Interviewer: How does an antibody grip a mostly helical surface where exposed hydrophobic side chains lie among lysines, acids and glutamines? That is the problem posed by this site on a UBA TS-N domain-containing protein from Eimeriorina.

The target sequence is: MPEEEETTEEGLAARLKKMSGKEKVAYWCNQLLKKYKREQKDSLRVCFTTIRTYCLNAKEHPLEEKYLKIRKENNAFKTRVLPFEGALSLLEVCGFKDNGGEFLIIEGQPDGFVLGQALKFIDVILQQL

The starting antibody Fv is: VH: QVQLVQSGAEVKKPGASVKVSCKASGYTFTSYSIHWVRQAPGQGLEWMGWINTNNGNTNYAQKFQGRVTMTRDTSISTAYMELSRLRSDDTAVYYCARAVFYLGKFTTIYFEYWGQGTLVTVSS VL: DIQMTQSPSSLSASVGDRVTITCRASQSIENELNWYQQKPGKAPKLLIYAAKKLQSGVPSRFSGSGSGTDFTLTISSLQPEDFATYYCQQDGTIEFTFGQGTKVEIK

Co-folded model of the target and the binder:
């Protein structure tokens, strides 16, 4: 299938803006696989496992504030997730947004459908890594 | 060649537990998830959950949360489903199924191979 | 949770008839829909995946169509071995669900 190559950051941003949440989950999961699977497979597996935990906690505990935020200075987050380009974007699609404070935060009601899509995609990946 | 062979039929009383096994052969067990689907007599199919056979992670349908446990033993290529606090409406045929995953623009998950089914009868 | 509604719940048809079964999802699942055939006493058998893709070994008289919320399984010329119950199943999110089934009977 022909896909237009992205020639600028503006082209990528425009393309992402047109995507549904499900499409963005797929995009960022595939980007993480493309960039890191060959050379950093074990660390990538840990990254996806960690993101899985954040998403599952939010989906299963949507009224518990502690599960709707990720402390940016948390050592596990910094060592397992932050080194992987695209991982923050995946978390943002799942609702964990950076508002400039100490946390990535899901404000309001978590989107259980998008979280479910992320969990599905991640568990497919983890079955194969 | 791919084969999923399940344990035999069981008769249980209300309040008991049942553990059904699913032995896989003909493929690399840890490369494909195992899903559990049940079917009450004369009724449709009901998905119960899945297990990642490589790492043991599970996803359960909300209806079965707290009553179902899915496990696996990779040394003998066998998955297990245990359902506790059985009720008469848990009478069903329980199937295991191997899922196939495609990673492309979207994920696609479908049940390519199924076990023969295990009848669990819950009666007083 | 995504609900799947099949229509009709049963139908009677003759060998050679064109049969159409529909499945509706309560939310958009794009093309994440699979179709299964089940004969009495047997495990389900996959026919169609990703809404439209024919599984290997499945006769070409079976076809799938649709996307989003409305999906159709078509049997172009019903054969004696096609009398069975048919189920749709969504894989659009982590908690998969099946339609209630459509029983195809001989007329």
């Amino acid at each position: 299938m022909p896909e237009e190559e992205e020639t600028t950051e503006e082209g990528l941003a425009a393309r992402l803006k047109k995507m549904s949440g499900k499409e963005k989950v797929a995009y960022w999961c595939n980007q993480l696989l493309k960039k890191y699977k060959r050379e950093q497979k074990d660390s990538l597996r840990v990254c996806f496992t960690t993101i899985r935990t954040y998403c599952l906690n939010a989906k299963e505990h949507p009224l518990e504030e502690k599960y709707l935020k990720i402390r940016k200075e948390n050592n596990a987050f910094k060592t397992r997730v932050l080194p992987f380009e695209g991982a923050l974007s995946l978390l943002e699609v799942c609702g964990f947004k950076d508002n400039g404070g100490e946390f990535l935060i899901i404000e309001g009601q978590p989107d259980g459908f998008v979280l479910g899509q992320a969990l599905k995609f991640i568990d497919v990946i983890l079955q194969q890594l | 060649q791919v084969q999923l062979v399940q344990s035999g039929a069981e008769v249980k009383k209300p309040g008991a537990s049942v553990k059904v096994s699913c032995k896989a052969s003909g493929y690399t067990f840890t490369s494909y998830s195992i899903h559990w689907v049940r079917q009450a007599p004369g009724q449709g199919l009901e998905w119960m959950g899945w297990i990642n056979t490589n790492n043991g992670n599970t996803n359960y349908a909300q209806k079965f949360q707290g009553r179902v446990t899915m496990t696996r033993d990779t040394s003998i290529s066998t998955a297990y489903m245990e359902l506790s606090r059985l009720r008469s409406d848990d009478t069903a045929v329980y199937y295991c199924a191997r899922a196939v995953f495609y990673l492309g623009k979207f994920t696609t998950i479908y049940f390519e191979y199924w076990g023969q089914g295990t009848l669990v009868t819950v009666s007083s | 949770d995504i609900q799947m509604t099949q229509s009709p719940s049963s139908l009677s048809a003759s060998v050679g008839d064109r049969v159409t079964i529909t499945c509706r999802a309560s939310q958009s699942i794009e093309n994440e829909l699979n179709w299964y055939q089940q004969k009495p006493g047997k495990a389900p058998k996959l026919l169609i995946y990703a809404a439209k893709k024919l599984q290997s070994g499945v006769p070409s008289r079976f076809s799938g169509s649709g996307s989003g919320t409305d999906f159709t399984l078509t049997i172009s010329s019903l054969q004696p071995e096609d009398f069975a119950t048919y189920y749709c199943q969504q894989d659009g999110t982590i908690e998969f669900t099946f339609g209630q089934g459509t029983k195809v009977e001989i007329k």

Designer: It has to cover the greasy patches while giving partners to the polar groups it buries. Every structure and every claim about binding here is a computed prediction, not a measurement. Numbering is sequential along each chain. Antibody residues carry HC or LC, for heavy or light chain, and unlabelled residues are the target's. Each variant is compared with the parent, the best design so far.

Interviewer: What happens with HC N52D and HC F106K?

Designer: HC N52, in CDR-H2, rests against Q127, while HC F106, in CDR-H3, lies on K22 and E23. Predicted affinity decreases sharply. No reliable pose emerges, so there are no new contacts to interpret. Both mutations put charge where a neutral side chain packs, and either could be responsible.

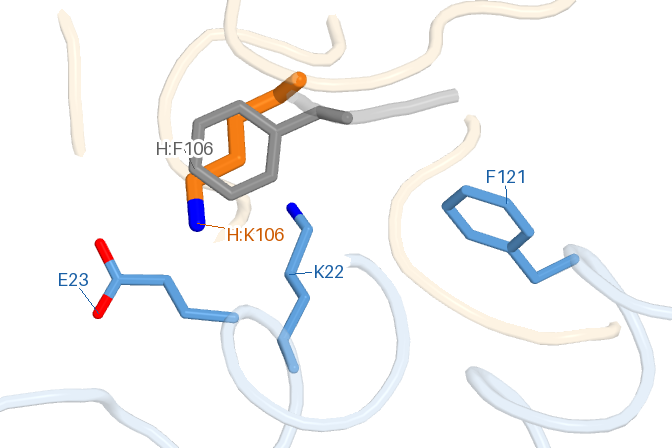
HC F106K near K22, E23 and F121, with the variant laid onto the parent's pose; in close-ups the old side chain is gray, the new one orange and target residues blue. Dashes in these pictures mark polar contacts in a single prediction; the description keeps to bonds found in a majority of the models.

Interviewer: And HC F101L with HC F106P?

Designer: HC F101, also in CDR-H3, covers V124 and Q127, and HC F106 sits as before. There is a large decrease in predicted affinity, again without a trustworthy pose. Both aromatic rings are gone and proline restricts the backbone, but these effects can't be separated.

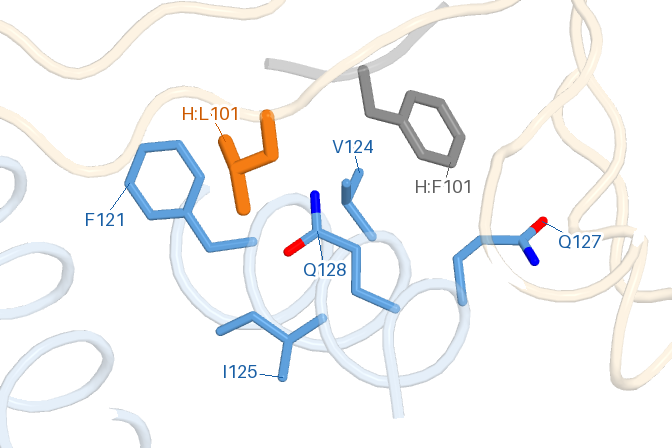
HC F101L near F121, V124, I125, Q127 and Q128.

Interviewer: What about HC T107L?

Designer: This CDR-H3 threonine hydrogen-bonds to K120 and touches F121 and V124. Predicted affinity increases, making this the parent. Leucine bonds to K120 through its backbone and packs against K120, F121 and V124. A larger nonpolar side chain probably suits that patch, which includes the lysine's hydrocarbon stem. HC S31 also gains a backbone hydrogen bond to Q128.

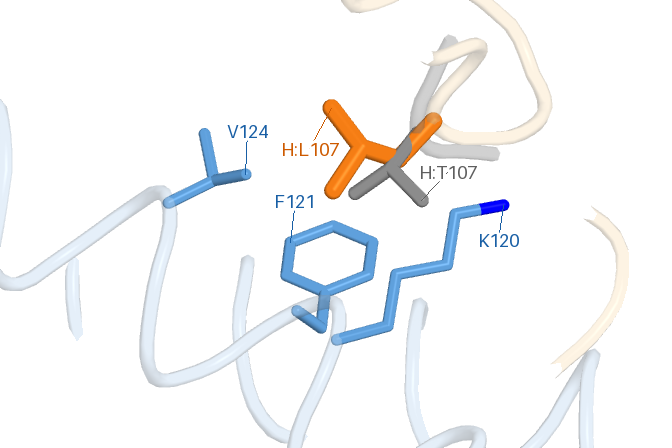
HC T107L with K120, F121 and V124.

Interviewer: How do HC S31E and HC S33G fare?

Designer: These CDR-H1 serines make backbone hydrogen bonds to Q128 and Q127, respectively. The pair decreases predicted affinity. Glycine keeps its bond, but the glutamate only grazes the glutamines, and LC T93 loses its bonds to the target backbone. Those losses may explain it, though neither mutation is isolated.

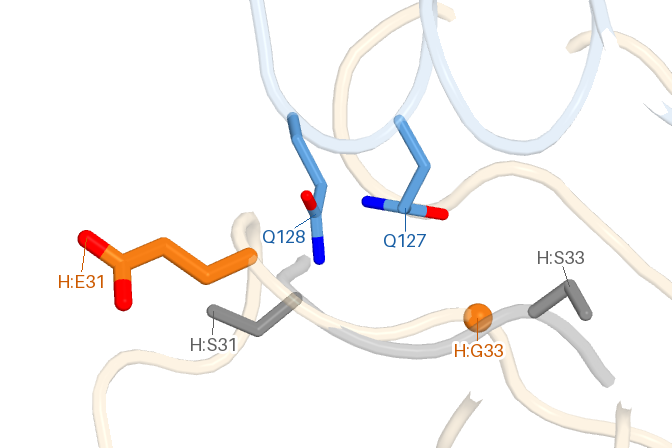
HC S31E and HC S33G beside Q127 and Q128.

Interviewer: Take HC T53N with LC G92F.

Designer: HC T53, in CDR-H2, hydrogen-bonds to Q127. LC G92, in CDR-L3, just brushes K22, Q117 and K120. Predicted affinity decreases steeply, and the complex has no dependable pose. The ring may be too large for the glycine's space, or asparagine may disturb the bond to Q127.

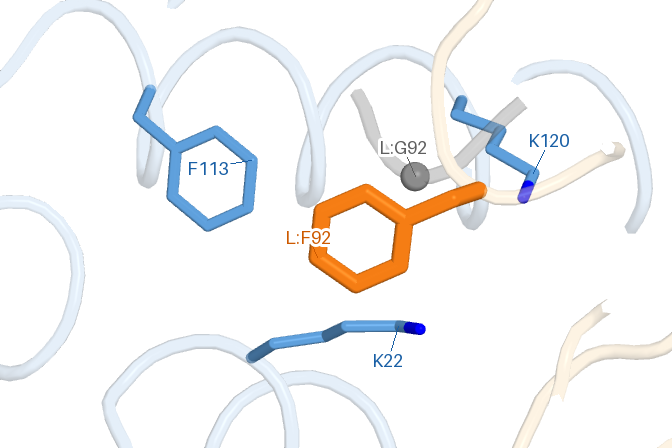
LC G92F near K22, F113 and K120.

Interviewer: And HC Y32H with LC G92A?

Designer: HC Y32, in CDR-H1, hardly reaches Q127, and LC G92 has the same faint contacts. Together they increase predicted affinity, and both carry forward. Histidine remains peripheral, while alanine packs on F113 and LC I94 gains a backbone hydrogen bond to K59. A methyl group filling a small gap is plausible, but the credit belongs to the pair.

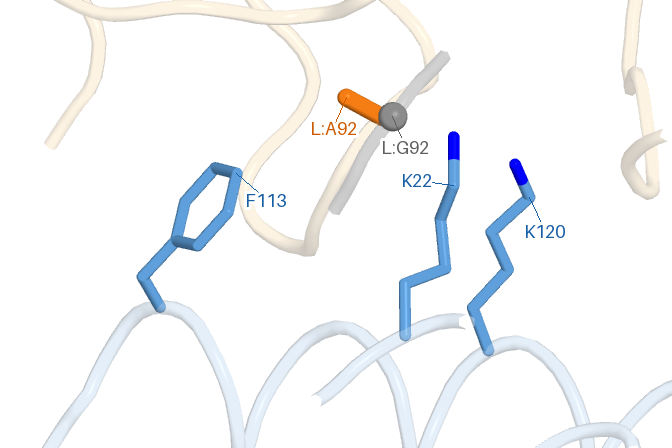
LC G92A near K22, F113 and K120.

Interviewer: What does LC I94G do?

Designer: Besides that bond to K59, this CDR-L3 isoleucine packs against L119 and K120. A large decrease in predicted affinity follows. Glycine scarcely touches G116, and neighbouring LC T93 loses its hydrogen bonds. The isoleucine probably both covers nonpolar surface and steadies the loop.

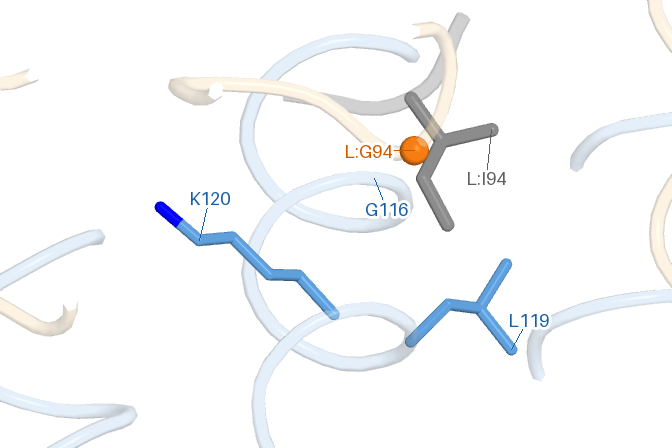
LC I94G with G116, L119 and K120.

Interviewer: Suppose HC N52D comes with HC F106Y.

Designer: In this parent, HC N52 lies against Q127 and HC F106 against K22. Predicted affinity decreases greatly, with no credible pose. Tyrosine is a mild change, so suspicion falls on the aspartate shared with the first variant. Still, neither position is changed alone.

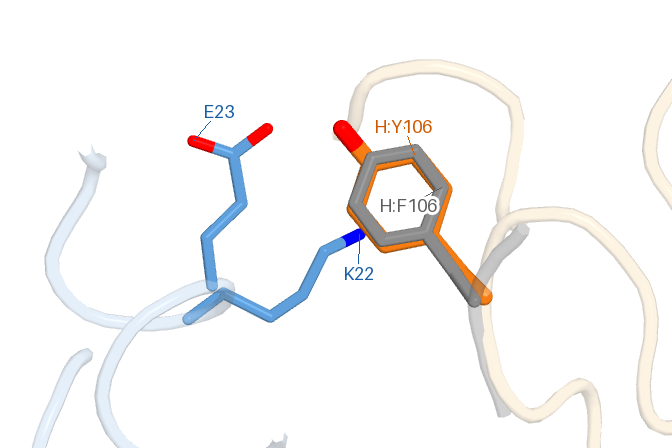
HC F106Y near K22 and E23, with the variant laid onto the parent's pose.

Interviewer: How about HC F101I by itself?

Designer: The phenylalanine now spans V124 and Q128. Here predicted affinity decreases. Isoleucine retains only V124, and HC I109 loses its own contact with that valine. The ring's reach seems to matter beyond simple hydrophobicity.

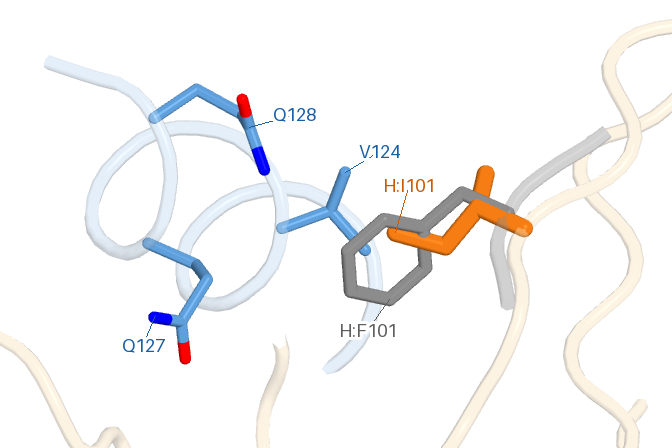
HC F101I near V124, Q127 and Q128.

Interviewer: And LC T93N?

Designer: This CDR-L3 threonine hydrogen-bonds to the backbone of F113 and Q117 and packs on F113 and G116. The result is a decrease in predicted affinity. Asparagine keeps the packing and the Q117 bond but loses the F113 bond, while LC A92 comes off F113 and LC E30 loses a salt bridge to K22. Threonine probably fits the helix better in this pose.

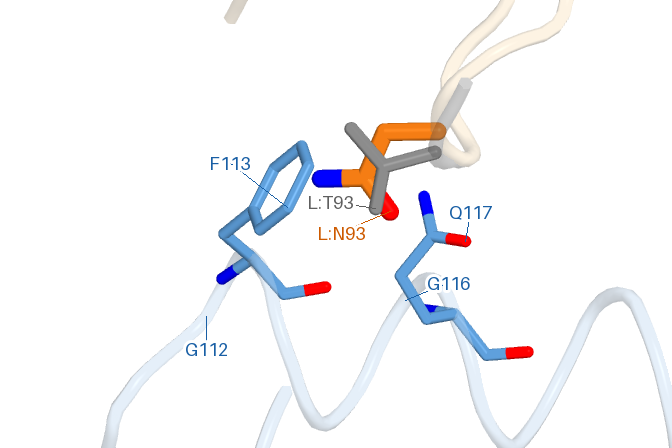
LC T93N beside G112, F113, G116 and Q117.

Interviewer: What comes of HC N54E with HC L107P?

Designer: HC N54, in CDR-H2, skims L126, Q127 and L129, while HC L107 holds K120, F121 and V124. Predicted affinity decreases by a wide margin. The pose shifts, with glutamate pairing with K41 and proline touching F121 and I125. The backbone bonds from HC T30 and HC S33 to Q127 disappear, and so does the one from HC 107 to K120. Proline's missing amide hydrogen could contribute, as could the glutamate's pull toward K41.

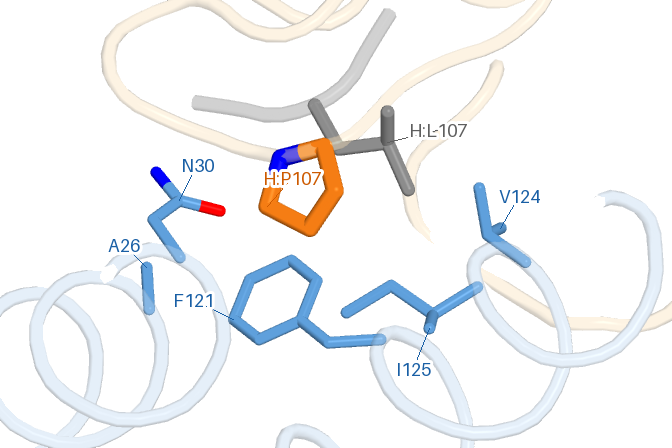
HC L107P near A26, N30, F121, V124 and I125, with the parent laid onto the new pose.

Interviewer: Consider HC F101Y with LC E95W.

Designer: HC F101 covers V124 and Q128, and LC E95, in CDR-L3, makes only glancing contact with K59. Predicted affinity increases, and this becomes the parent. Tyrosine preserves the ring's contacts, while tryptophan spreads over L56, K59 and E60. The pose shifts, so CDR-H2 leaves R52, and HC N52 and HC N54 bond to the backbone at the target's C-terminus. The tryptophan's added coverage is an attractive explanation, but it isn't tested alone.

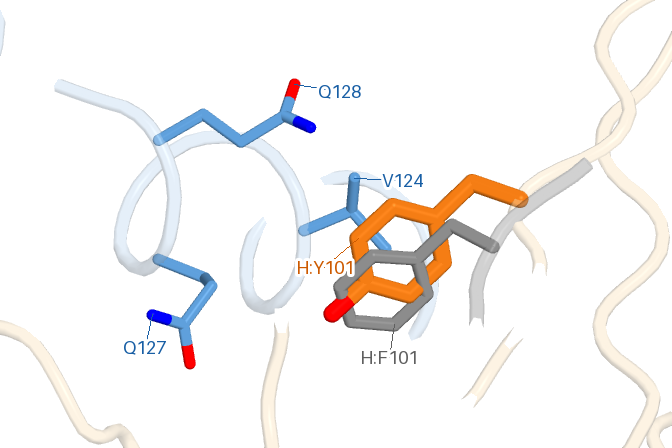
HC F101Y near V124, Q127 and Q128.

Interviewer: What about HC N52E with HC K105Y?

Designer: HC N52 now hydrogen-bonds to the backbone of L126 and packs on Q127. HC K105, in CDR-H3, leans on E23. This combination decreases predicted affinity. Tyrosine still touches E23, but glutamate loses the L126 bond and sits close to the like-charged D123. Repulsion there would fit both aspartate variants too, although each has a second mutation.

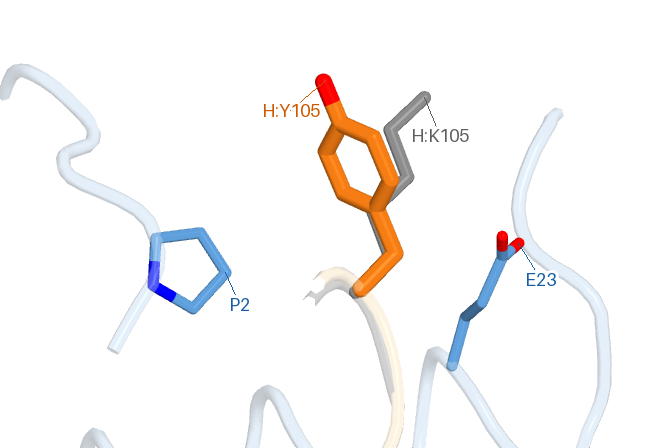
HC K105Y near P2 and E23.

Interviewer: And LC E30L?

Designer: This CDR-L1 glutamate forms a salt bridge with K22 and touches F113. Predicted affinity decreases dramatically. Leucine packs on K22 but cannot pair with its charge, and it leaves F113. Hydrogen bonds from LC N31, HC S31 and HC N52 also go, so the cost probably extends beyond the salt bridge.

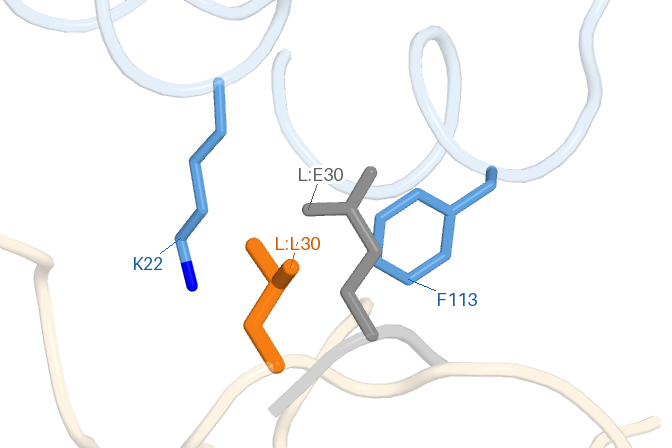
LC E30L with K22 and F113.

Interviewer: How does HC K105P combine with LC T93N?

Designer: HC K105 rests on E23, and LC T93 now lies against K59 and G116. Predicted affinity is essentially unchanged, so the parent stays. Proline keeps the E23 contact and asparagine keeps G116. The threonine has no hydrogen bonds to lose in this pose, which may be why replacing it is now tolerated, unless the proline offsets a cost.

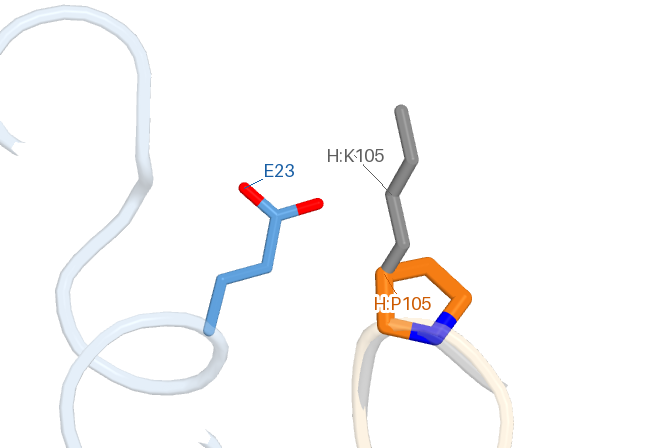
HC K105P beside E23.

Interviewer: What happens with HC S33M?

Designer: The serine bonds to Q127 through its backbone. Predicted affinity holds about level, and the mutation isn't kept. Methionine preserves that bond and adds packing on D123, V124 and Q127. The contacts don't explain why this brings no gain.

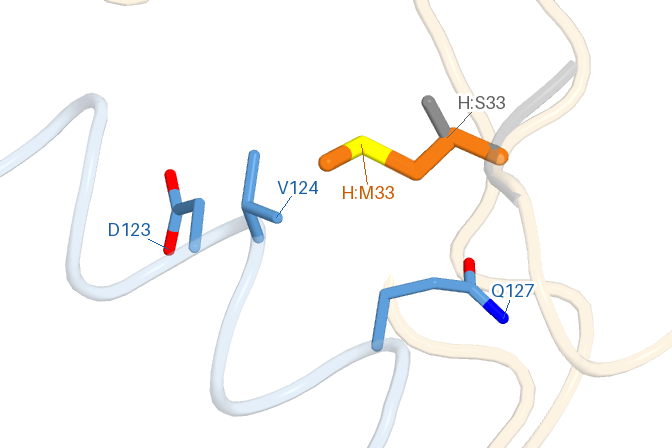
HC S33M with D123, V124 and Q127.

Interviewer: And HC N54K with LC E32D?

Designer: HC N54 bonds to the backbone of Q127 and L129. LC E32, in CDR-L1, forms salt bridges with K22 and K120 and packs on F113 and Q117. There is little change in predicted affinity, so neither is adopted. Lysine keeps the backbone bonds and adds Q128. Aspartate retains its salt bridges and hydrogen-bonds to Q117, though LC E30 loses its bridge to K22. Both replacements seem to preserve the essential chemistry.

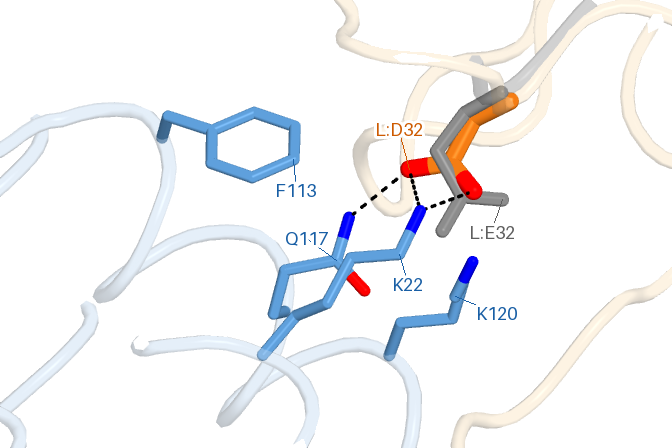
LC E32D with K22, F113, Q117 and K120.

Interviewer: Which design is best overall?

Designer: It is the one carrying HC Y32H, HC F101Y, HC T107L, LC G92A and LC E95W. Its predicted affinity is far above that of the start, and its interface is modelled with confidence.

Its sequence is: VH: QVQLVQSGAEVKKPGASVKVSCKASGYTFTSHSIHWVRQAPGQGLEWMGWINTNNGNTNYAQKFQGRVTMTRDTSISTAYMELSRLRSDDTAVYYCARAVYYLGKFLTIYFEYWGQGTLVTVSS VL: DIQMTQSPSSLSASVGDRVTITCRASQSIENELNWYQQKPGKAPKLLIYAAKKLQSGVPSRFSGSGSGTDFTLTISSLQPEDFATYYCQQDATIWFTFGQGTKVEIK

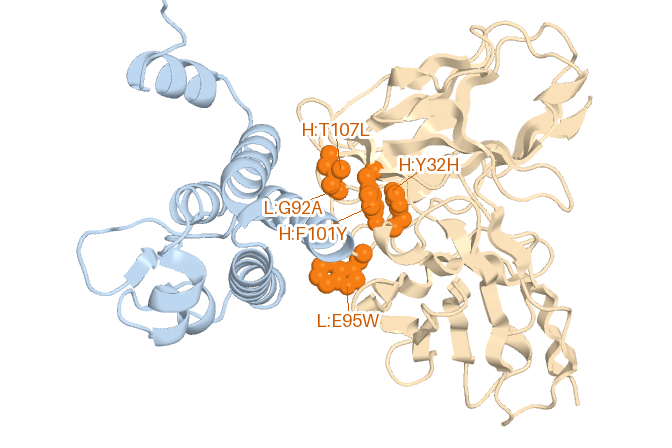
The whole final complex, with the target pale blue, the antibody pale orange and side chains that differ from the start as orange spheres.

Interviewer: So what does this target want from a binder?

Designer: The predictions favor nonpolar coverage of its C-terminal helix, with leucine at HC 107 against K120, F121 and V124, an aromatic ring at HC 101 over V124 and Q128, and isoleucine at LC 94 on L119 and K120. A small alanine at LC 92 beside F113 and a tryptophan at LC 95 across L56, K59 and E60 also feature, though each arrives with another mutation.

Around that core, they favor acids at LC 30, LC 32 and LC 91 facing K22 and K120, and hydrogen bonds from CDR-H1 and CDR-H2 to the stretch from L126 to L129. They argue against stripping the side chain from LC 94, making LC 30 hydrophobic or trading the HC 101 ring for an aliphatic group. On the weaker evidence of paired mutations, they also discourage an acid at HC 52 near D123, bulk at LC 92, proline at HC 107 and replacing the phenylalanine at HC 106.